# Mutating a nanobody against a MaoC/PaaZ domain protein

The target is a MaoC/PaaZ C-terminal domain-containing protein from Virgibacillus. Its site is a patch of strands and loops mixing charged, polar and hydrophobic side chains. All structures and binding changes here are computed, not measured.

Target: MKFHEFTVDDTFFTDEVHMTKEKIIEFAQAYDPQFLHTDEEAAKEGPYGSITASSFHVLIAVWSEFIKMDILGEDSRGSLGVDKIQWQGPVRPGDTLTGIFKVINIKEITDKTRGIVSLEATILNQRGQEVVKGKIEVFAAV

Starting nanobody: EVQLVESGGGVVQPGGSLRLSCVASRISVRILFIAWYRQTPGNQRDWLATITKGGSTDYADSVKGRFTVSRDNAKNTVYLQMNSLRPEDTALYYCRDLQNNYWGQGTLVTVSS

Structure prediction before any mutation:
């Protein structure tokens, strides 16, 4: 979709992501090696009573499903950033996640080759609980 | 747009059973990712059970062992089998499509002696 094809309140629903223990540990060992995400025995004594996924893993895994929807596709012109990301709940081994990406703002900029699309990202678990909420700003081609 | 319709609610004695149905329309044959909820007046909707696209099931502690979620993909239908019903199970029961974030309109279950 090009910049002018986006409308505020446009909403995109991702396919599901299955968060296996093996994937949780593998990601965390490489990118977020906190004991809460890598060490099952130590994590039992932690604040969540079990191993949990890195919150960055949760965000990236669902973002990958959004990218696979090819909404921006060849019209992608990079990203401005993320804002007010909140980790609202733990993700445990066996959890299944989905993402809701809603256009909340559209902004023209002086760079006439692209515009800013602001997406509100909401990630739900299989119980319908919000585990991540935030704003992601992307550039779309004009 | 997915449209969800719950059915199978009614009045039942304590210890009885009911089977609720959640039928998805507009979509031809597909694998449904459905959660069941219930709501009493003045309270938020409580999660009860989920069946994922992969067929995994999860249950709230309050219903585990009494309620069973299952799916018939050929009919675009998810079921909630409710056994050993108690007066506290009296509520409006909803299904929710977790992929598309759609809710049904609800079906009333009343458990009374």
């Amino acid at each position: 979709m090009k910049f002018h094809e986006f409308t505020v309140d446009d909403t995109f629903f991702t396919d599901e992501v299955h968060m296996t223990k093996e994937k949780i540990i593998e990601f965390a060992q490489a990118y977020d090696p906190q004991f809460l995400h890598t060490d099952e025995e130590a994590a039992k004594e932690g604040p969540y009573g079990s191993i949990t996924a890195s919150s960055f893993h949760v965000l990236i895994a669902v973002w990958s499903e959004f990218i696979k929807m090819d909404i921006l596709g060849e019209d992608s012109r990079g990203s401005l950033g993320v804002d007010k990301i909140q980790w609202q709940g733990p993700v445990r081994p066996g959890d299944t996640l989905t993402g809701i990406f809603k256009v909340i703002n559209i902004k023209e900029i002086t760079d006439k080759t692209r515009g800013i699309v602001s997406l509100e990202a909401t990630i739900l678990n299989q119980r319908g609980q919000e585990v991540v909420k935030g704003k992601i700003e992307v550039f779309a081609a004009v | 747009e997915v449209q969800l319709v719950e059915s199978g609610g009614g009045v039942v004695q304590p210890g009885g059973s009911l089977r609720l149905s959640c039928v998805a329309s507009r979509i031809s044959v597909r694998i449904l990712f459905i959660a069941w909820y219930r709501q009493t007046p003045g309270n938020q909707r409580d999660w009860l059970a989920t069946i994922t696209k992969g067929g995994s099931t999860d249950y709230a502690d309050s219903v585990k062992g009494r309620f069973t979620v299952s799916r018939d993909n050929a009919k675009n239908t998810v079921y909630l089998q409710m056994n050993s019903l108690r007066p506290e199970d009296t509520a409006l029961y909803y299904c929710r499509d977790l992929q598309n974030n759609y809710w049904g309109q609800g079906t009333l279950v009343t458990v009374s002696s």

Numbering runs sequentially along each chain, without antibody-specific conventions. Target residues are labelled as such, and all others are the nanobody's. Positions 28–33 lie in its CDR1 loop, 50–59 in CDR2 and 96–101 in CDR3. Each round mutates the parent, the best design so far.

## Round 1: arginine in place of Thr52, histidine for Asn100, tryptophan for Asn101

Is binding predicted to strengthen, weaken or hold?

Result: It weakens, by this estimate, and no reliable pose emerges. In the parent, Thr52 rests against target Thr96 and Asn101 against target Ile100. Bulkier replacements may not fit.

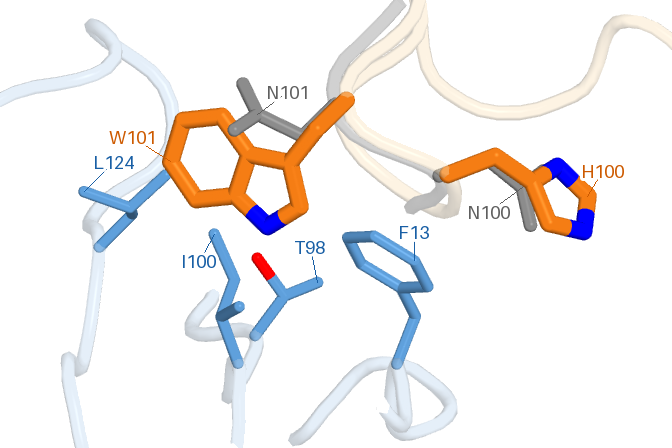
Trp101 and His100, overlaid on the parent's pose near target Phe13 and Ile100, with old side chains gray, new ones orange and target residues blue. Each close-up shows one of several predicted models, with close polar atoms joined by dashes; the discussion ignores those that don't recur across predictions.

## Round 2: arginine in place of Ile31, serine for Gly54, asparagine for Gln99

Do these mutations disrupt the modelled association?

Result: Yes, it is disrupted, leaving the pose uncertain. The original residues make little or no target contact, so contacts do not explain the loss.

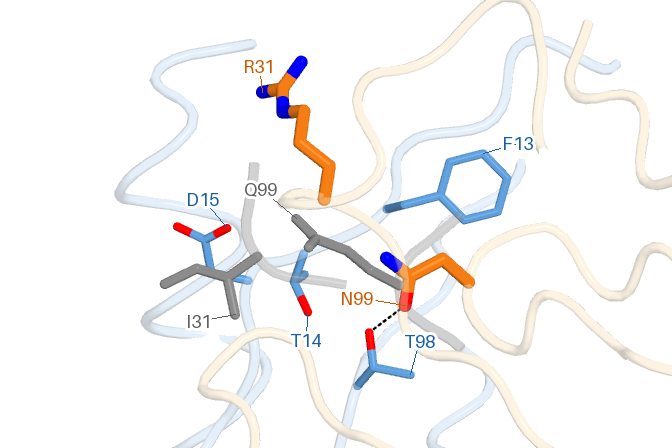
Asn99 and Arg31 with target Phe13, Thr14 and Asp15.

## Round 3: asparagine in place of Phe33, glutamate for Asp58, aspartate for Tyr59

Is this variant expected to be less sticky?

Result: Yes, less sticky, with no dependable placement. Phe33's ring had covered target Glu16, Thr96, Thr98 and Gln126, which asparagine may not manage. Glutamate's extra length could also upset Asp58's salt bridge to target Arg127.

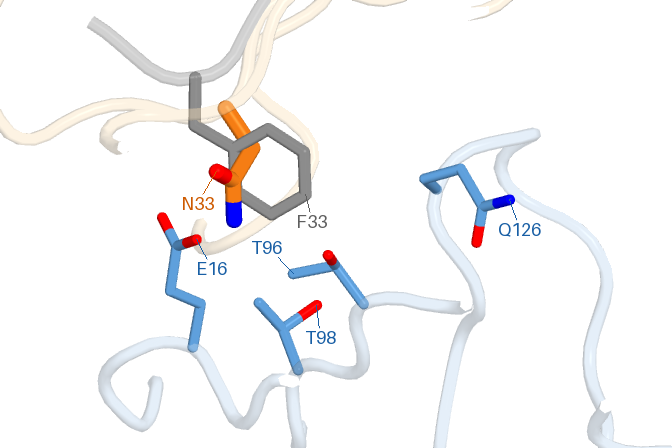
Asn33 overlaid near target Glu16, Thr96 and Gln126.

## Round 4: valine in place of Phe33, arginine for both Lys53 and Gly54

Is predicted binding unchanged?

Result: No, it goes down, and the pose is unresolved. Phe33's packing and Lys53's salt bridge to target Asp15 are both at stake, but no mutation can be singled out.

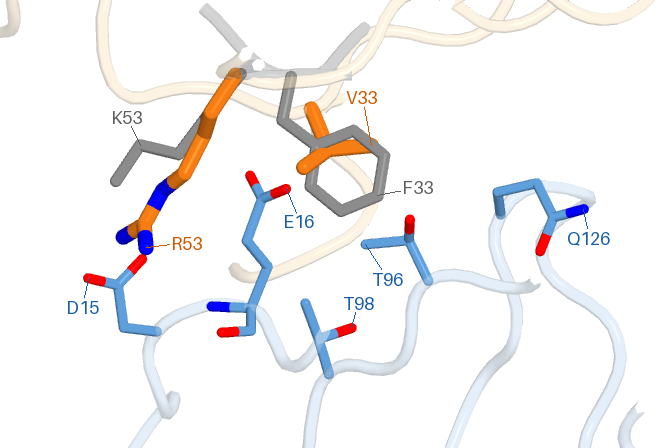
Arg53 and Val33 overlaid near target Asp15, Glu16 and Thr98.

## Round 5: asparagine in place of Thr50, threonine for Gly54, leucine for Asn101

Which way does estimated binding move?

Result: It weakens, with no trustworthy pose. Thr50 had hydrogen-bonded to the backbone of target Gln126, and asparagine may hold its polar group at the wrong distance.

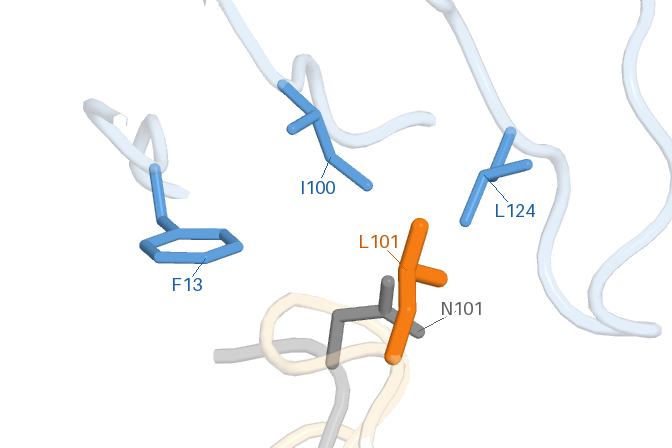
Leu101 overlaid near target Phe13, Ile100 and Leu124.

## Round 6: arginine in place of Lys53, glutamate for Gln99, arginine for Asn100

Is the predicted association disrupted?

Result: No, it is greatly promoted, and this variant becomes the parent. Arg53 trades lysine's salt bridge for hydrogen bonds to target Thr98 and the backbone of target Thr14. Glu99 also hydrogen-bonds to target Thr98. Both Glu99 and Arg100 lie against target Phe13, which their predecessors only grazed, and their long carbon stems plausibly suit its ring. Elsewhere, Thr52 gains a hydrogen bond to target Glu16, while Leu98 loses its backbone bond to target Thr98.

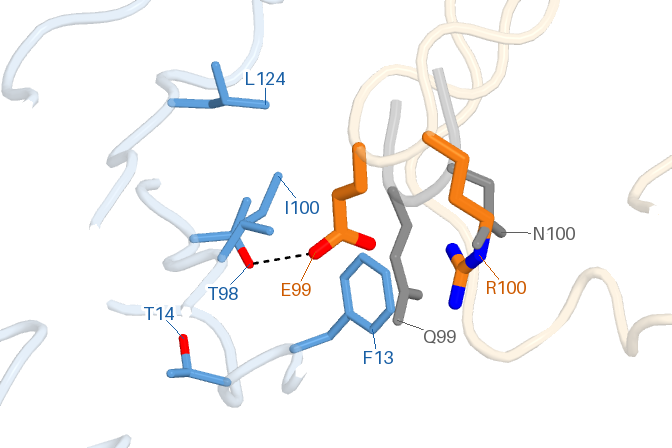
Glu99 and Arg100 near target Phe13 and Thr98, with the old binder overlaid.

## Round 7: tyrosine in place of Thr52, asparagine for Asp58, tyrosine for Arg100

Does the nanobody become less sticky in the model?

Result: Yes, much less sticky, and the pose shifts. Tyr100 still meets target Phe13, but Tyr52 lacks threonine's hydrogen bond to target Glu16. Neutral Asn58 bonds to target Thr96 and gives up the salt bridge to target Arg127. The new contacts apparently fail to compensate.

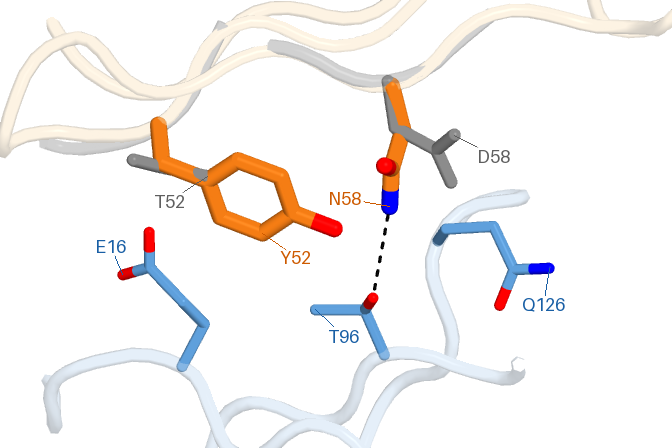
Tyr52 and Asn58 near target Glu16, Thr96 and Gln126, with the old binder overlaid.

## Round 8: tryptophan in place of Thr50, glutamine for Arg53, serine for Arg96

Does computed binding stay the same?

Result: No, it falls sharply, and placement becomes unreliable. Tryptophan may crowd target Gln126, while glutamine may fall short of Arg53's partners, target Thr14 and Thr98.

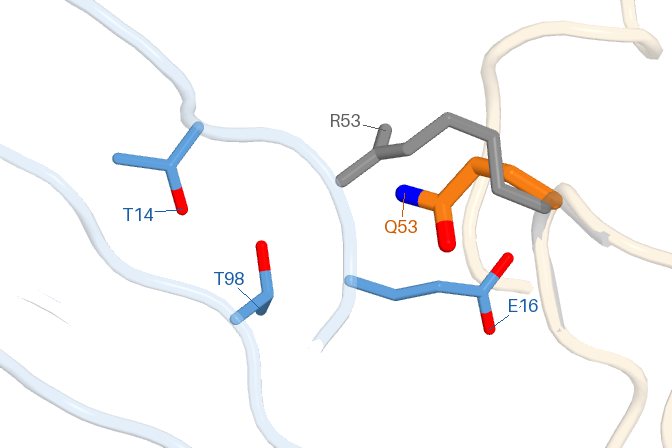
Gln53 overlaid near target Thr14, Glu16 and Thr98.

## Round 9: proline in place of Ser28, arginine for Gly54, isoleucine for Leu98

Do these mutations strengthen, weaken or preserve predicted binding?

Result: They strengthen it, giving a new parent. Arg54 keeps glycine's backbone hydrogen bond to target Glu16, packs against that residue and adds a salt bridge to target Asp15. A positive charge seems well matched to this acidic pair. Ile98 touches target Gln126 and Gly128, where leucine touched target Arg127 and Gly128. Pro28 makes no lasting contact.

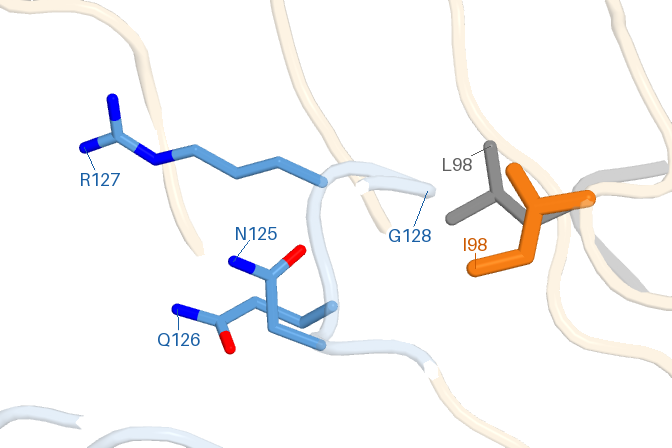
Ile98 beside target Gln126, Arg127 and Gly128.

## Round 10: arginine in place of Thr50, isoleucine for Thr52, tyrosine for Arg53

Is association expected to suffer?

Result: Yes, severely, with no credible pose. All three original side chains hydrogen-bond to the target. Isoleucine, for one, has no hydroxyl to offer target Glu16.

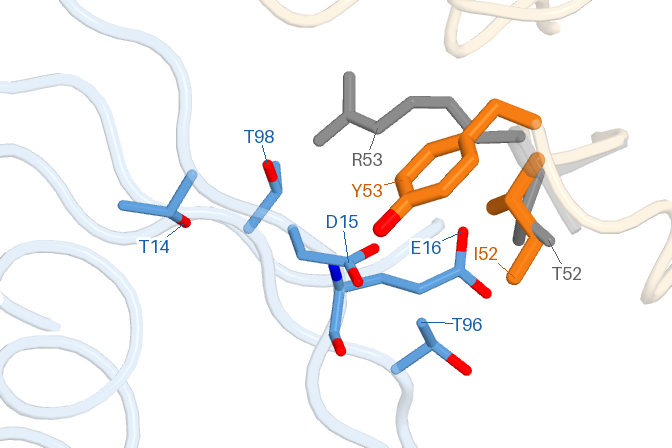
Tyr53 and Ile52 overlaid near target Thr14, Glu16 and Thr98.

## Round 11: leucine in place of Phe33, proline for Asp58, leucine for Ile98

Is predicted stickiness reduced?

Result: Yes, greatly, and the pose is in doubt. Proline cannot reproduce Asp58's hydrogen bond to target Gln126 and may distort the backbone. Leu98 served in earlier parents, making it a less likely culprit.

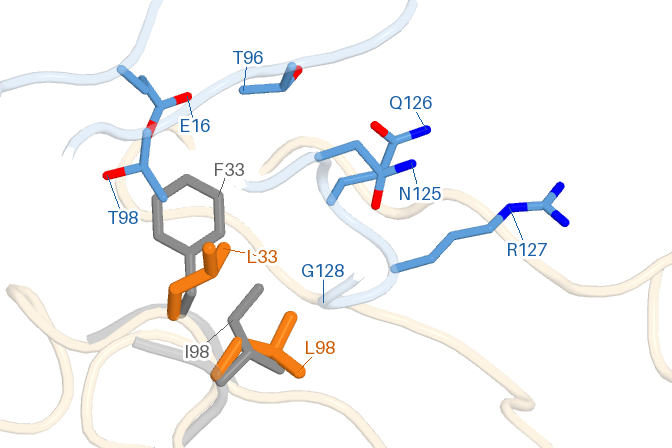
Leu33 and Leu98 overlaid near target Thr96, Thr98 and Gln126.

## Round 12: valine in place of Phe33, threonine for Ser56, isoleucine for Thr57

Is modelled binding left unchanged?

Result: No, it goes up, and these mutations are carried forward. Thr56 hydrogen-bonds to target Glu16 and leans on target His18, where serine had no steady contact. Ile57 stays out of the interface, and Val33 gives up most of the ring's packing. The smaller residue may let the surfaces resettle: framework Trp47 now bonds to the backbone of target Gln126, and Asp58 to target Thr96, though Arg53 and Arg54 lose some hydrogen bonds.

The parent now holds all three mutations that fared poorly in round 4, suggesting that their value depends on the surrounding residues.

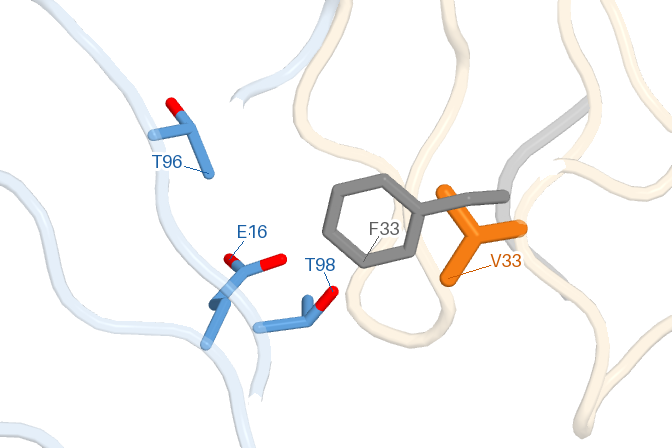
Val33 near target Glu16, Thr96 and Thr98.

## Round 13: isoleucine in place of Val33, aspartate for Arg54, asparagine for Ile98

Is binding estimated to be stronger, weaker or the same?

Result: Much weaker, with no settled pose. Asp54 puts a negative charge where arginine paired with target Asp15, probably causing repulsion. Asn98 also removes a hydrophobic side chain from beside target Gly128.

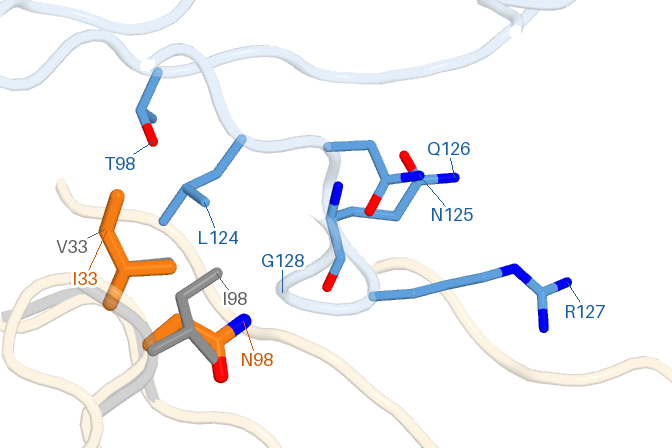
Asn98 and Ile33 overlaid near target Thr98 and Gly128.

## Round 14: alanine in place of Thr52, tyrosine for both Arg53 and Arg54

Does this trio disrupt the computed association?

Result: Yes, badly, leaving placement uncertain. Alanine cannot hydrogen-bond to target Glu16 through its side chain, and the tyrosines remove two positive charges near the target's acidic loop.

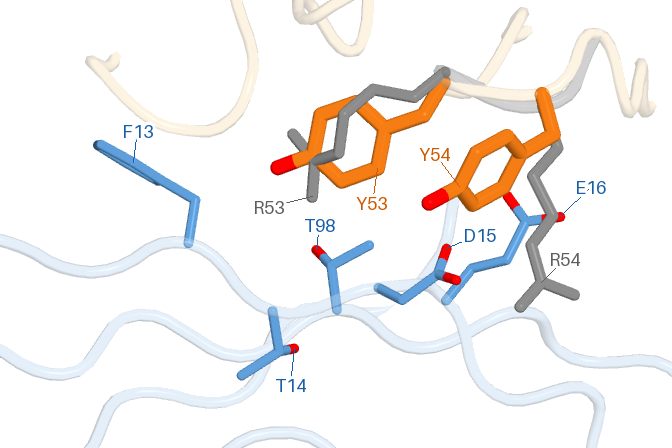
Tyr53 and Tyr54 overlaid near target Thr14, Asp15 and Glu16.

## Round 15: leucine in place of Arg53, phenylalanine for Asp58, serine for Arg96

Is the nanobody predicted to lose stickiness?

Result: Yes, a great deal, and no firm pose is found. Nonpolar side chains cannot replace the hydrogen bonds from Arg53 to target Thr14 or from Asp58 to target Thr96, which may explain the drop.

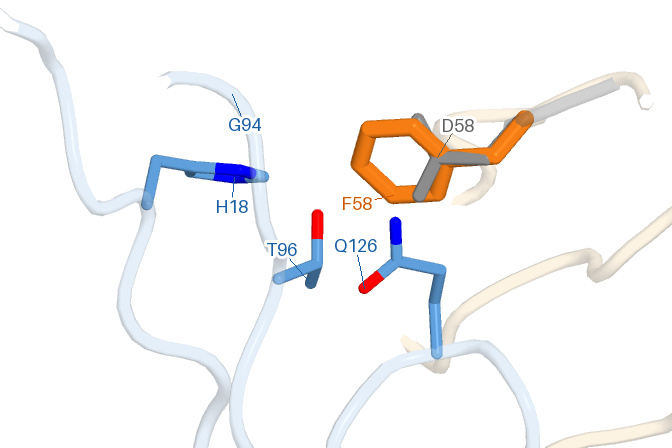
Phe58 overlaid near target His18, Thr96 and Gln126.

## Round 16: glutamine in place of Thr56, threonine for Arg96, phenylalanine for Arg100

Is binding expected to hold steady?

Result: No, it drops steeply, without a dependable pose. Glutamine may be too long for Thr56's place beside target Glu16 and His18. Arg96 only skims the target, so contacts say little about its role.

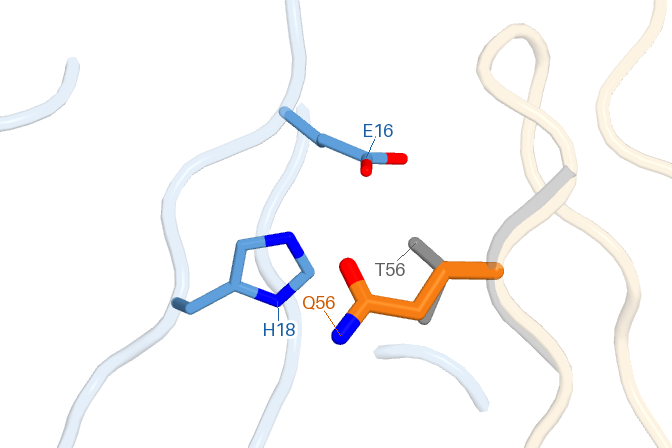
Gln56 overlaid near target Glu16 and His18.

## Round 17: valine in place of Thr52, threonine for Ile98, leucine for Arg100

What happens to estimated binding?

Result: It weakens greatly, and the pose is unclear. Valine matches Thr52's shape but lacks the hydroxyl that bonds to target Glu16. Packing against target Gly128 and Phe13 may suffer too.

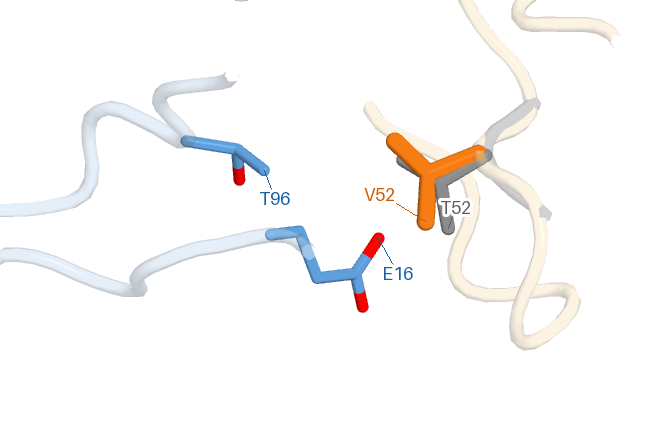
Val52 overlaid near target Glu16 and Thr96.

## Round 18: serine in place of Arg54, phenylalanine for Asp58, asparagine for Arg100

Do these mutations disturb the predicted association?

Result: Yes, heavily, with no convincing placement. Serine cannot form the salt bridge to target Asp15, phenylalanine cannot hydrogen-bond to target Thr96, and asparagine probably offers target Phe13 less surface.

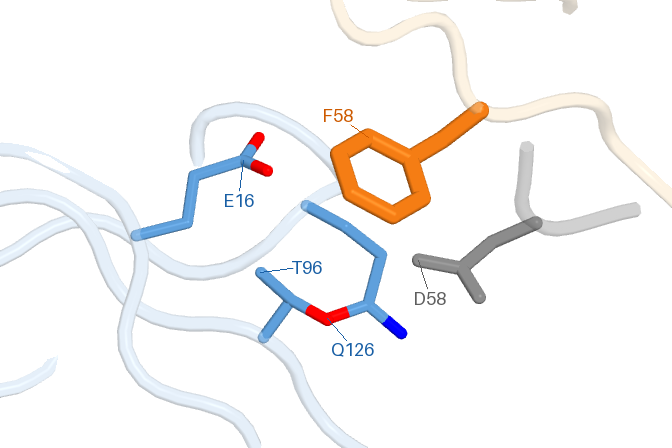
Phe58 with target Glu16, Thr96 and Gln126.

## What the predictions favor

The best design comes from round 12 and also carries the mutations of rounds 6 and 9. It is predicted to bind far better than the starting nanobody, with a confidently modelled interface.

Final nanobody: EVQLVESGGGVVQPGGSLRLSCVASRIPVRILVIAWYRQTPGNQRDWLATITRRGTIDYADSVKGRFTVSRDNAKNTVYLQMNSLRPEDTALYYCRDIERNYWGQGTLVTVSS

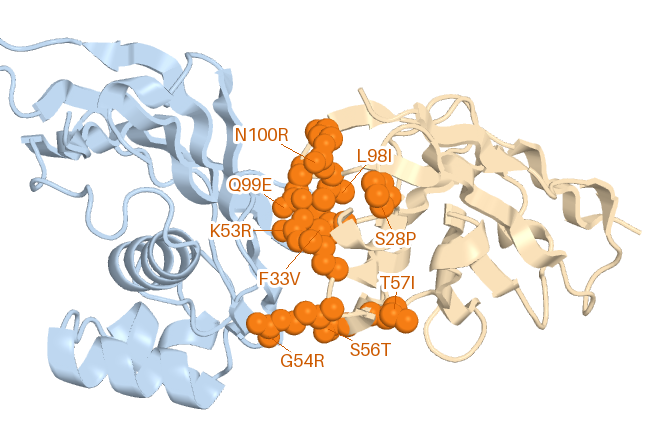
The final complex, target pale blue and nanobody pale orange, with side chains that differ from the start as orange spheres.

Because mutations always come in threes, these preferences are inferences. In CDR2, the predictions favor arginine at 53 for the backbone of target Thr14, and at 54 for target Asp15. Small hydroxyl-bearing threonines suit 52 and 56, facing target Glu16, and 50, facing target Gln126. Asp58 supplies a hydrogen bond to target Thr96.

In CDR3, they favor long side chains, Glu99 and Arg100, against target Phe13, with Glu99 also bonding to target Thr98. Hydrophobic Ile98 sits against target Gly128. Framework Tyr37 and Trp47, never varied, hold target Gln126 and Arg127, while position 33 needs no aromatic ring in the final setting.

The predictions argue against a negative charge at 54, bulky or nonpolar replacements for the contacting threonines, and loss of the hydrogen-bonding side chains at 53 and 58.